Side-chain replacements in a nanobody against aminoacyl carrier protein 1

The target was aminoacyl carrier protein 1 from Bradyrhizobium diazoefficiens: MQAFNTDVRNRIIKLVKGILEQNALAADVTPQAKLVDVGLTSMDMVNLMLGVEAEFDFTIPQSEITPENFQSVETLERMVMTQLQPATAA

The starting binder was a nanobody (VHH): QVQLQESGGGLVQAGGSLRLSCAASGSVSSILAMGWYRQAPGKEREFVAAINIEGVLYYRDSVKGRFTISRDNAKNTVYLQMNSLKPEDTAVYYCAAILGIDGEYYRYWGQGTQVTVSS

Predicted complex (target, then binder):
Amino acid sequence: MQAFNTDVRNRIIKLVKGILEQNALAADVTPQAKLVDVGLTSMDMVNLMLGVEAEFDFTIPQSEITPENFQSVETLERMVMTQLQPATAA
Amino acid sequence: QVQLQESGGGLVQAGGSLRLSCAASGSVSSILAMGWYRQAPGKEREFVAAINIEGVLYYRDSVKGRFTISRDNAKNTVYLQMNSLKPEDTAVYYCAAILGIDGEYYRYWGQGTQVTVSS
């Protein structure tokens, strides 16, 4: 699980950094930092949602579109990992 | 609060083209992004393409270079031009709109339009 988890995390960090660059911001995005505190706006959250769906080729269920899941790279990573591994019992 | 009207689906030979349209009505001022998803029988619904209100485009890797999403702001309508179609593209294509309402995000779906690509 660690190798797959690391890949998902790095891809999410890349998405967040891309959004920040579009906003003319440069920040170190740690996995634990709250995304609102790093500088993402409400539109940026929509952009992040779409980026995640495009990057990982799935549809985020409406029930998973929550402030808790989109709080940080780490929380978003956990949600994505859950959605990509449907073969295991939850 | 938003209604999505899809059109343009059908049967086409592999290598052919189709253009899908989706017109939004209702609470259109709350729309932050519109896009297309697809679902083949026995598979989960998957992202295809989207365009946000700022004009930024998103595509799944397998359709990049073949599909183009565009928007007509005057008509609140998005289009998906699908070229070089493959049998693997066969699915029901759903239009979606993402709305921001009171700090929360909601995705609304159209009824879907069937795209069938024969070999």
């Amino acid at each position: 699980m660690q190798a797959f988890n690391t890949d998902v995390r790095n891809r999410i960090i890349k998405l967040v950094k891309g959004i920040l660059e579009q906003n003319a911001l440069a920040a170190d995005v740690t996995p634990q930092a709250k995304l609102v505190d790093v500088g993402l706006t409400s539109m940026d959250m929509v952009n992040l949602m779409l980026g995640v769906e495009a990057e990982f080729d799935f549809t985020i269920p409406q029930s998973e579109i929550t402030p808790e899941n989109f709080q940080s790279v780490e929380t978003l990573e956990r949600m994505v990992m859950t959605q990509l591994q449907p073969a295991t019992a939850a | 609060q938003v209604q999505l009207q899809e059109s343009g689906g059908g049967l086409v030979q592999a290598g052919g083209s189709l253009r899908l349209s989706c017109a939004a009505s209702g609470s259109v001022s709350s729309i932050l992004a519109m896009g297309w998803y697809r679902q083949a029988p026995g598979k989960e619904r998957e992202f295809v393409a989207a365009i946000n209100i700022e004009g930024v485009l998103y595509y799944r890797d397998s359709v990049k270079g073949r599909f183009t999403i565009s928007r007509d702001n005057a008509k609140n309508t998005v289009y998906l031009q699908m070229n070089s179609l493959k049998p693997e593209d066969t699915a029901v294509y759903y239009c979606a709109a993402i709305l921001g309402i009171d700090g929360e995000y909601y995705r609304y779906w159209g009824q879907g339009t069937q795209v069938t690509v024969s070999s």

The site centered on a target helix with a hydrophobic face (Met43, Met45, Val46, Met49 and Leu50) bordered by Ser42, Asn47 and Glu53, and continued through the mostly looped stretch from Asp57 to Pro67. The nanobody's CDR loops covered the hydrophobic face, while its framework met target Glu53, Ala54, Asp57 and Thr59. Residues were numbered sequentially along each chain, not by an antibody scheme. All structures and binding changes were computed predictions, and none was measured in the laboratory.

With N52T, in CDR2, predicted affinity rose. Binder Asn52 had hydrogen-bonded to target Asn47, whereas threonine lay against target Met43. Binder Tyr58 took over hydrogen bonding to Asn47, and contact with target Met49 passed from binder Ile98 to Tyr105. Threonine may therefore have added nonpolar contact without leaving Asn47 unpaired. This mutant became the parent sequence, the running best on which further mutants were built and against which they were compared.

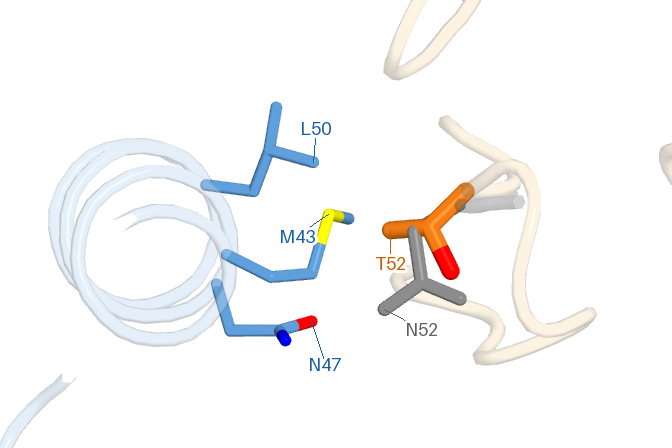
N52T is shown with the old side chain in gray, the new one in orange, and target Met43, Asn47 and Leu50 in blue. Each close-up shows one of several predicted models, with close polar atoms joined by dashes; the text follows the consensus of the predictions, so the two can differ.

The mutant combining V56D in CDR2 with R107K in CDR3 came out ahead in the prediction. Lysine kept arginine's salt bridge to target Glu53 and the hydrogen bonds to target Ile60 and Gln62, and added contact with target Ile65. Binder Asp56, like the valine before it, only grazed the target. The contacts pointed to lysine, although this pair alone could not separate the effects. Both replacements were carried forward.

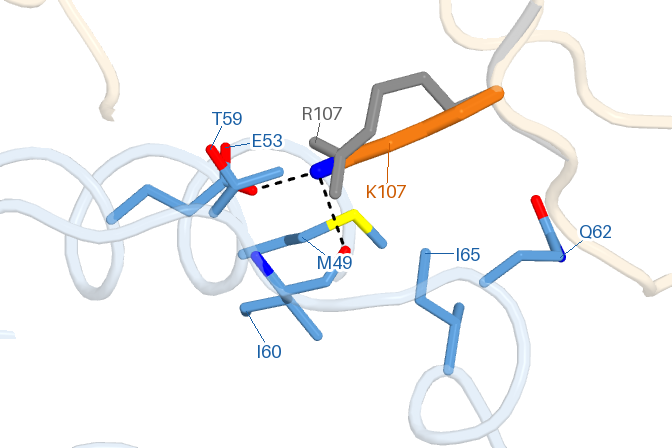
R107K is shown with target Met49, Glu53, Thr59, Ile60, Gln62 and Ile65.

Y58T in CDR2 with Y106A in CDR3 left predicted affinity about the same, and the parent sequence was kept. Threonine retained contact with target Leu50 but gave up Gly51 and the hydrogen bonds to Asn47. Binder position 106 remained marginal, and Tyr105 gained contact with target Ile65. The contacts did not clearly explain why the losses cost so little.

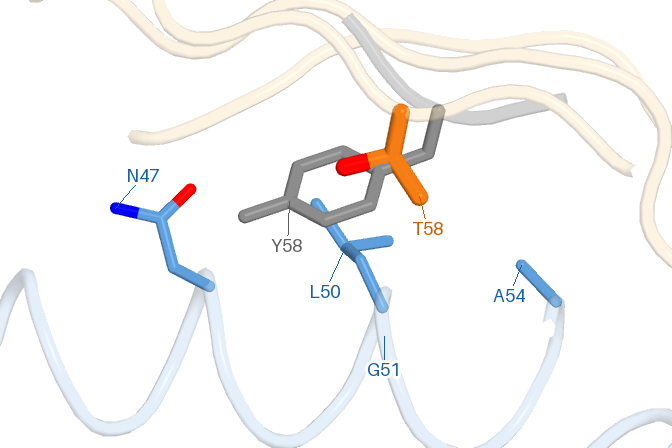
Y58T is shown with target Asn47, Leu50, Gly51 and Ala54.

The CDR3 mutant Y105F came out level in the prediction and was not adopted. Phenylalanine could not hydrogen-bond to the backbone of target Ser42, but its ring still covered Ser42, Met45, Val46 and Met49. This suggested that the ring mattered more than the hydroxyl.

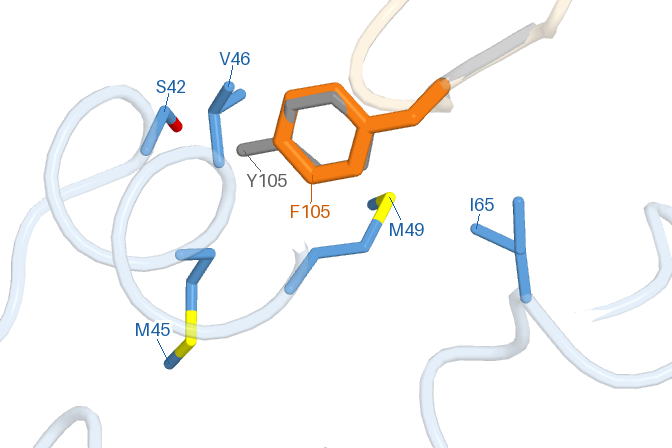
Y105F is shown with target Ser42, Met45, Val46, Met49 and Ile65.

K107R, which restored the original arginine, was expected to give a weaker binder. The salt bridge to target Glu53 and the hydrogen bonds persisted, but contact with target Ile65 disappeared. This single replacement isolated a preference for lysine, whose slimmer tip may fit this spot better than a broad guanidinium group. Lys107 stayed in the parent sequence.

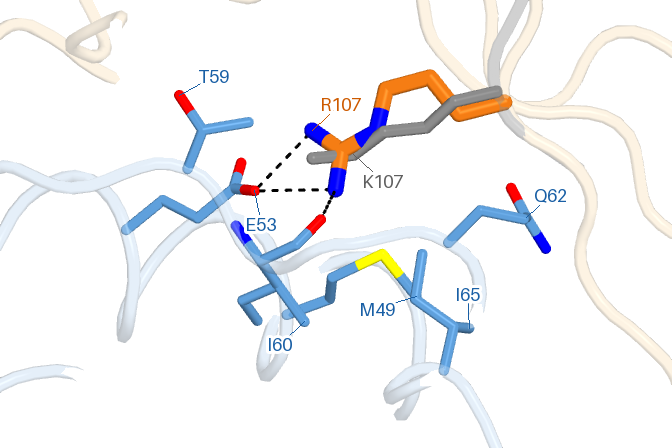
K107R is shown with target Met49, Glu53, Thr59, Ile60, Gln62 and Ile65.

For Y106N with K107M, predicted affinity fell slightly, and neither was kept. Uncharged methionine lost the salt bridge to target Glu53 and the hydrogen bonds to Ile60 and Gln62, while binder Tyr105 lost its bond to target Ser42. New hydrogen bonds may have softened the loss: binder Asn106 bonded to the backbone of target Ile65, binder Asp56 to target Gln22, and the backbone of binder Phe47 to target Thr59.

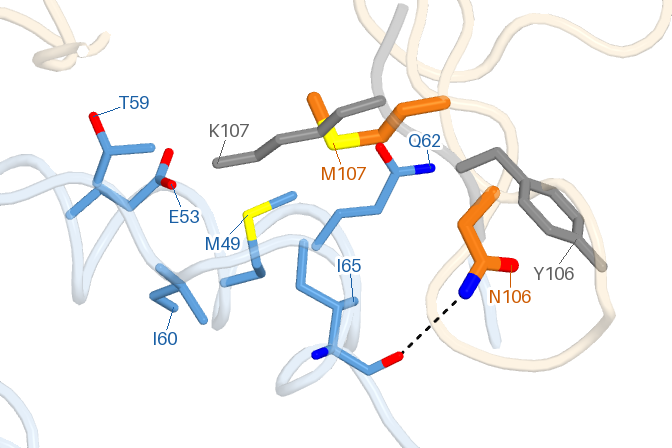
K107M and Y106N are shown with target Met49, Glu53, Thr59, Ile60, Gln62 and Ile65.

Y105Q came out behind in the prediction and was discarded. Glutamine engaged target Gln62 and left the patch formed by Ser42, Met45, Val46 and Met49, and binder Lys107 lost its hydrogen bond to target Ile60. Given the tolerance for phenylalanine, a flexible polar side chain appeared to be a poor substitute for a ring on this largely nonpolar surface.

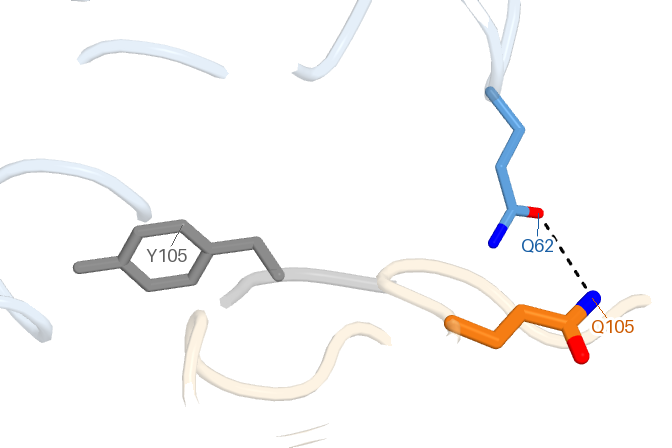
Y105Q is shown with target Gln62, with the old binder laid onto the new pose.

L32V in CDR1 and I53V in CDR2 together made little difference to predicted affinity, so the parent sequence stood. Binder Val32 still reached target Val46 but no longer Met43, while binder Val53 stayed against Met43. Somewhat smaller hydrophobic side chains seemed to be tolerated at this end of the helix.

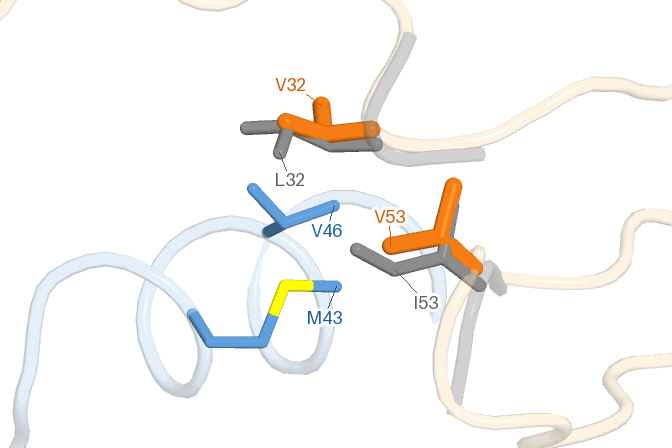
L32V and I53V are shown with target Met43 and Val46.

The mutant carrying A50N in CDR2 and Y105S was expected to be a far weaker binder and was dropped. Binder Ser105 made no stable contact with the target, and Asn50 put a polar amide against target Leu50, where alanine had been. The framework also lost the backbone hydrogen bond from Arg45 to target Thr59, and binder Asp61 approached the like-charged target Asp57. Losing the ring probably contributed, but the share of each replacement was not resolved.

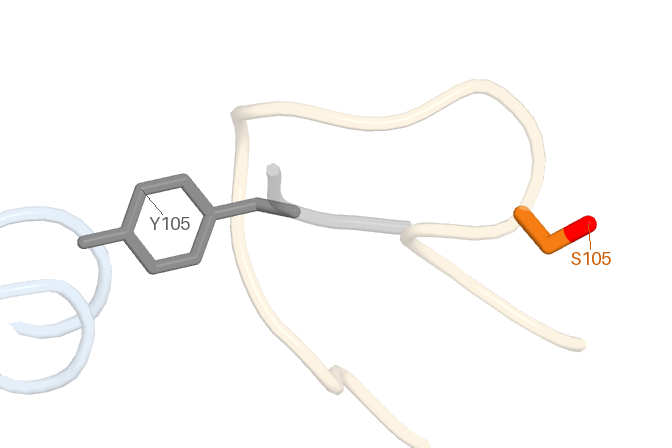
Y105S is shown with the old binder laid onto the new pose and no target residue near enough to draw.

Pairing T52I with D56E in CDR2 lowered predicted affinity, and neither was retained. Isoleucine lay against target Val46, Asn47 and Leu50 in place of Met43, and glutamate hydrogen-bonded to target Gln22. Binder Glu54 also lost contact with Met43. The larger side chains may have shifted the loop unfavorably, but the contacts gave no clear explanation.

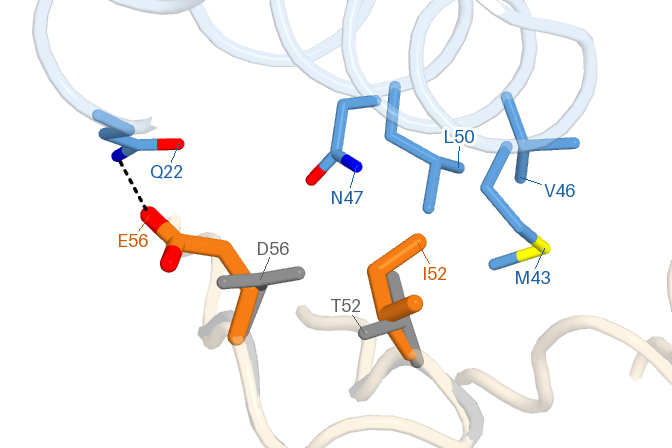
T52I and D56E are shown with target Gln22, Met43, Val46, Asn47 and Leu50.

The I53Y mutant was expected to bind about as well as the parent sequence, which was retained. Isoleucine had rested on target Met43, whereas tyrosine only brushed it, and binder Tyr105 gained contact with target Ile65. Close contact at binder position 53 appeared to be dispensable.

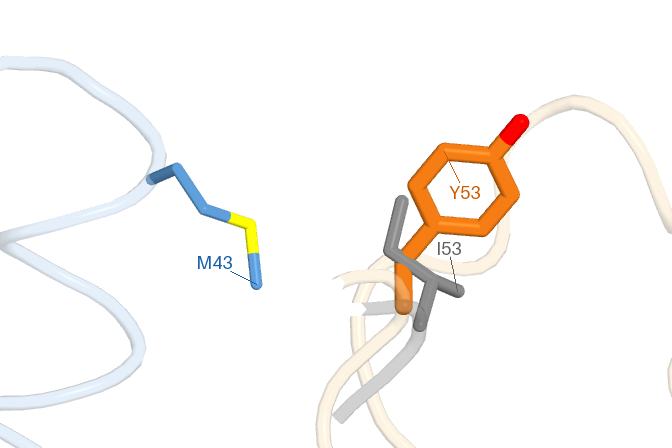
I53Y is shown with target Met43.

A33M in CDR1 with E54I in CDR2 came out behind in the prediction and was set aside. Methionine reached target Val46 and Leu50, which alanine had scarcely met, but binder Ile98 lost both. Binder Ile54 made only glancing contact with target Met43, where glutamate had sat more closely. Methionine may simply have displaced a neighbor that already covered the surface well.

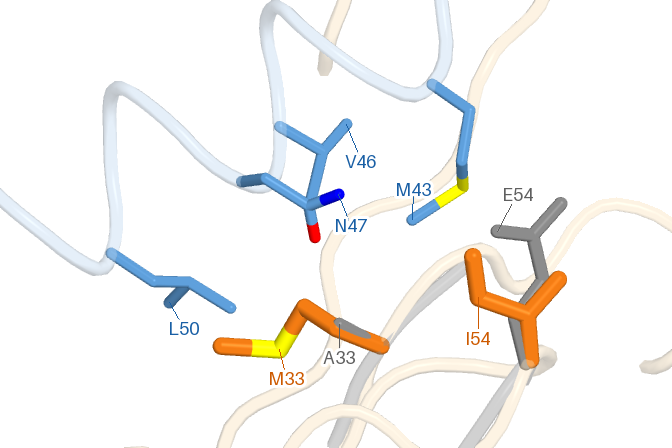
A33M and E54I are shown with target Met43, Val46, Asn47 and Leu50.

With E54L and D56T, predicted affinity was essentially unchanged, and the pair was not taken forward. Leucine only skimmed target Met43, and threonine remained at the fringe near target Asn47. Neither original carboxylate had formed a salt bridge, which may explain why both charges could be removed.

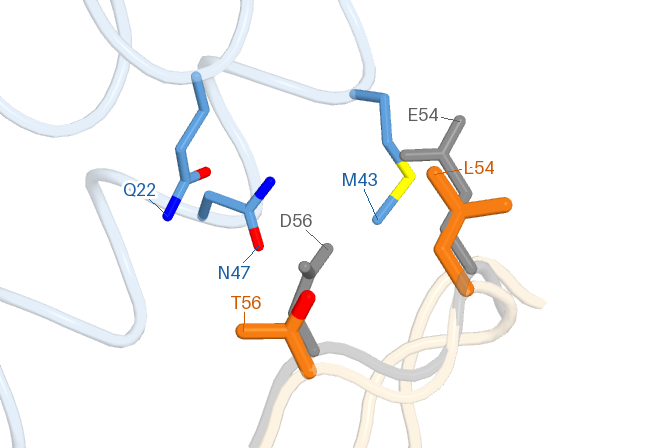
D56T and E54L are shown with target Gln22, Met43 and Asn47.

The CDR3 replacements I98W and Y106H were expected to give a weaker binder and were not kept. Tryptophan added target Met49 and Ile65 to isoleucine's contacts, and histidine hydrogen-bonded to target Gln62. However, binder Lys107 lost target Ile65, binder Tyr105 lost its bond to target Ser42, and binder Asp61 neared target Asp57. The bulky indole may have crowded its neighbors.

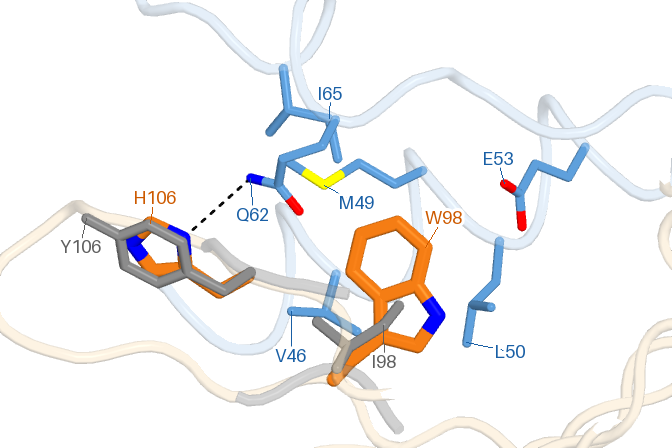
I98W and Y106H are shown with target Val46, Met49, Leu50, Glu53, Gln62 and Ile65.

When Y59L in CDR2 was combined with K107R, predicted affinity fell, and the parent sequence stood. Binder position 59 hardly reached target Ala54 with either side chain. Arginine again lacked the contact with target Ile65, and binder Ile53 and Glu54 came away from target Met43. The outcome matched that of K107R alone, leaving the effect of Y59L uncertain.

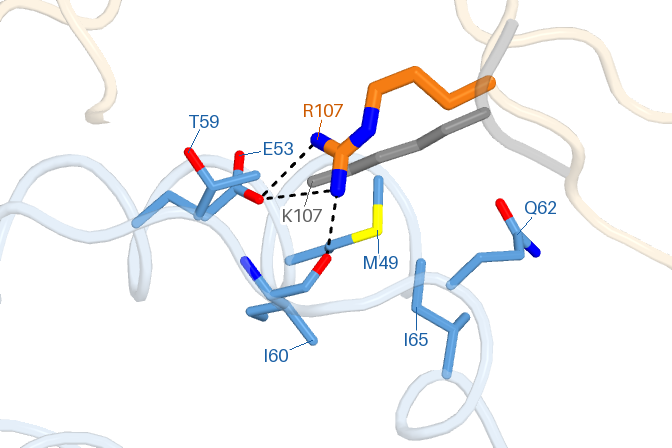
K107R is shown among target Met49, Glu53, Thr59, Ile60, Gln62 and Ile65.

The mutant with L32M and Y58H came out ahead in the prediction, and both replacements were kept. The longer methionine preserved leucine's contacts with target Met43 and Val46 and extended to Ser42. Histidine still hydrogen-bonded to target Asn47 and lay against Leu50, though it lost Gly51 and the bond to the Asn47 backbone. Wider coverage by methionine was a plausible cause, but neither replacement was tested alone.

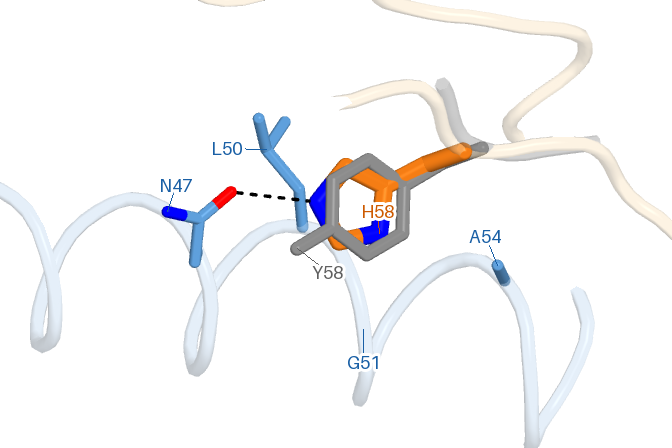
Y58H is shown with target Asn47, Leu50, Gly51 and Ala54.

The best design overall carried L32M, N52T, V56D, Y58H and R107K. It was expected to be a far stronger binder than the starting nanobody, and its interface was modelled with confidence. Its sequence was: QVQLQESGGGLVQAGGSLRLSCAASGSVSSIMAMGWYRQAPGKEREFVAAITIEGDLHYRDSVKGRFTISRDNAKNTVYLQMNSLKPEDTAVYYCAAILGIDGEYYKYWGQGTQVTVSS

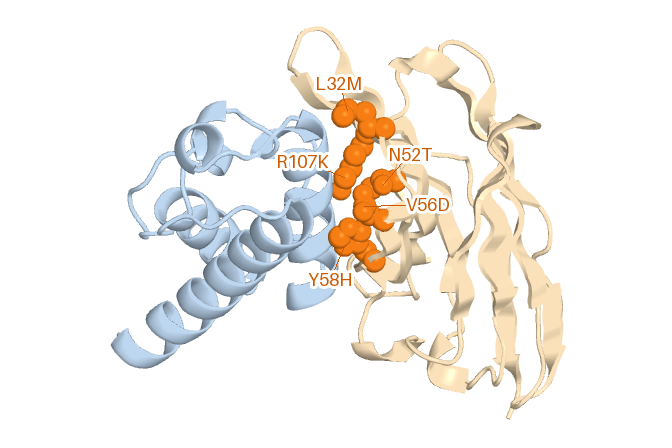
The final complex is shown with the target in pale blue, the binder in pale orange, and the side chains that differ from the start as orange spheres.

Overall, the predictions favored a binder that covered the target's hydrophobic helix face and paired with the polar groups around it. The clearest preferences were in CDR3: an aromatic ring at position 105 over target Met45, Val46 and Met49, and lysine at 107, pairing with target Glu53 while touching Ile65. Threonine was favored at binder position 52, beside target Met43, as was the combination of binder Met32 and His58. The best design also retained binder Ala50 and Ile98 against target Leu50, along with the framework contacts to target Glu53, Asp57 and Thr59. Binder positions 53, 54, 56 and 106 each tolerated some change. The predictions disfavored glutamine or serine in place of the ring at 105 and arginine at 107. In paired replacements, they also disfavored extra bulk at 33, 52 or 98, even when the larger side chain touched more of the target.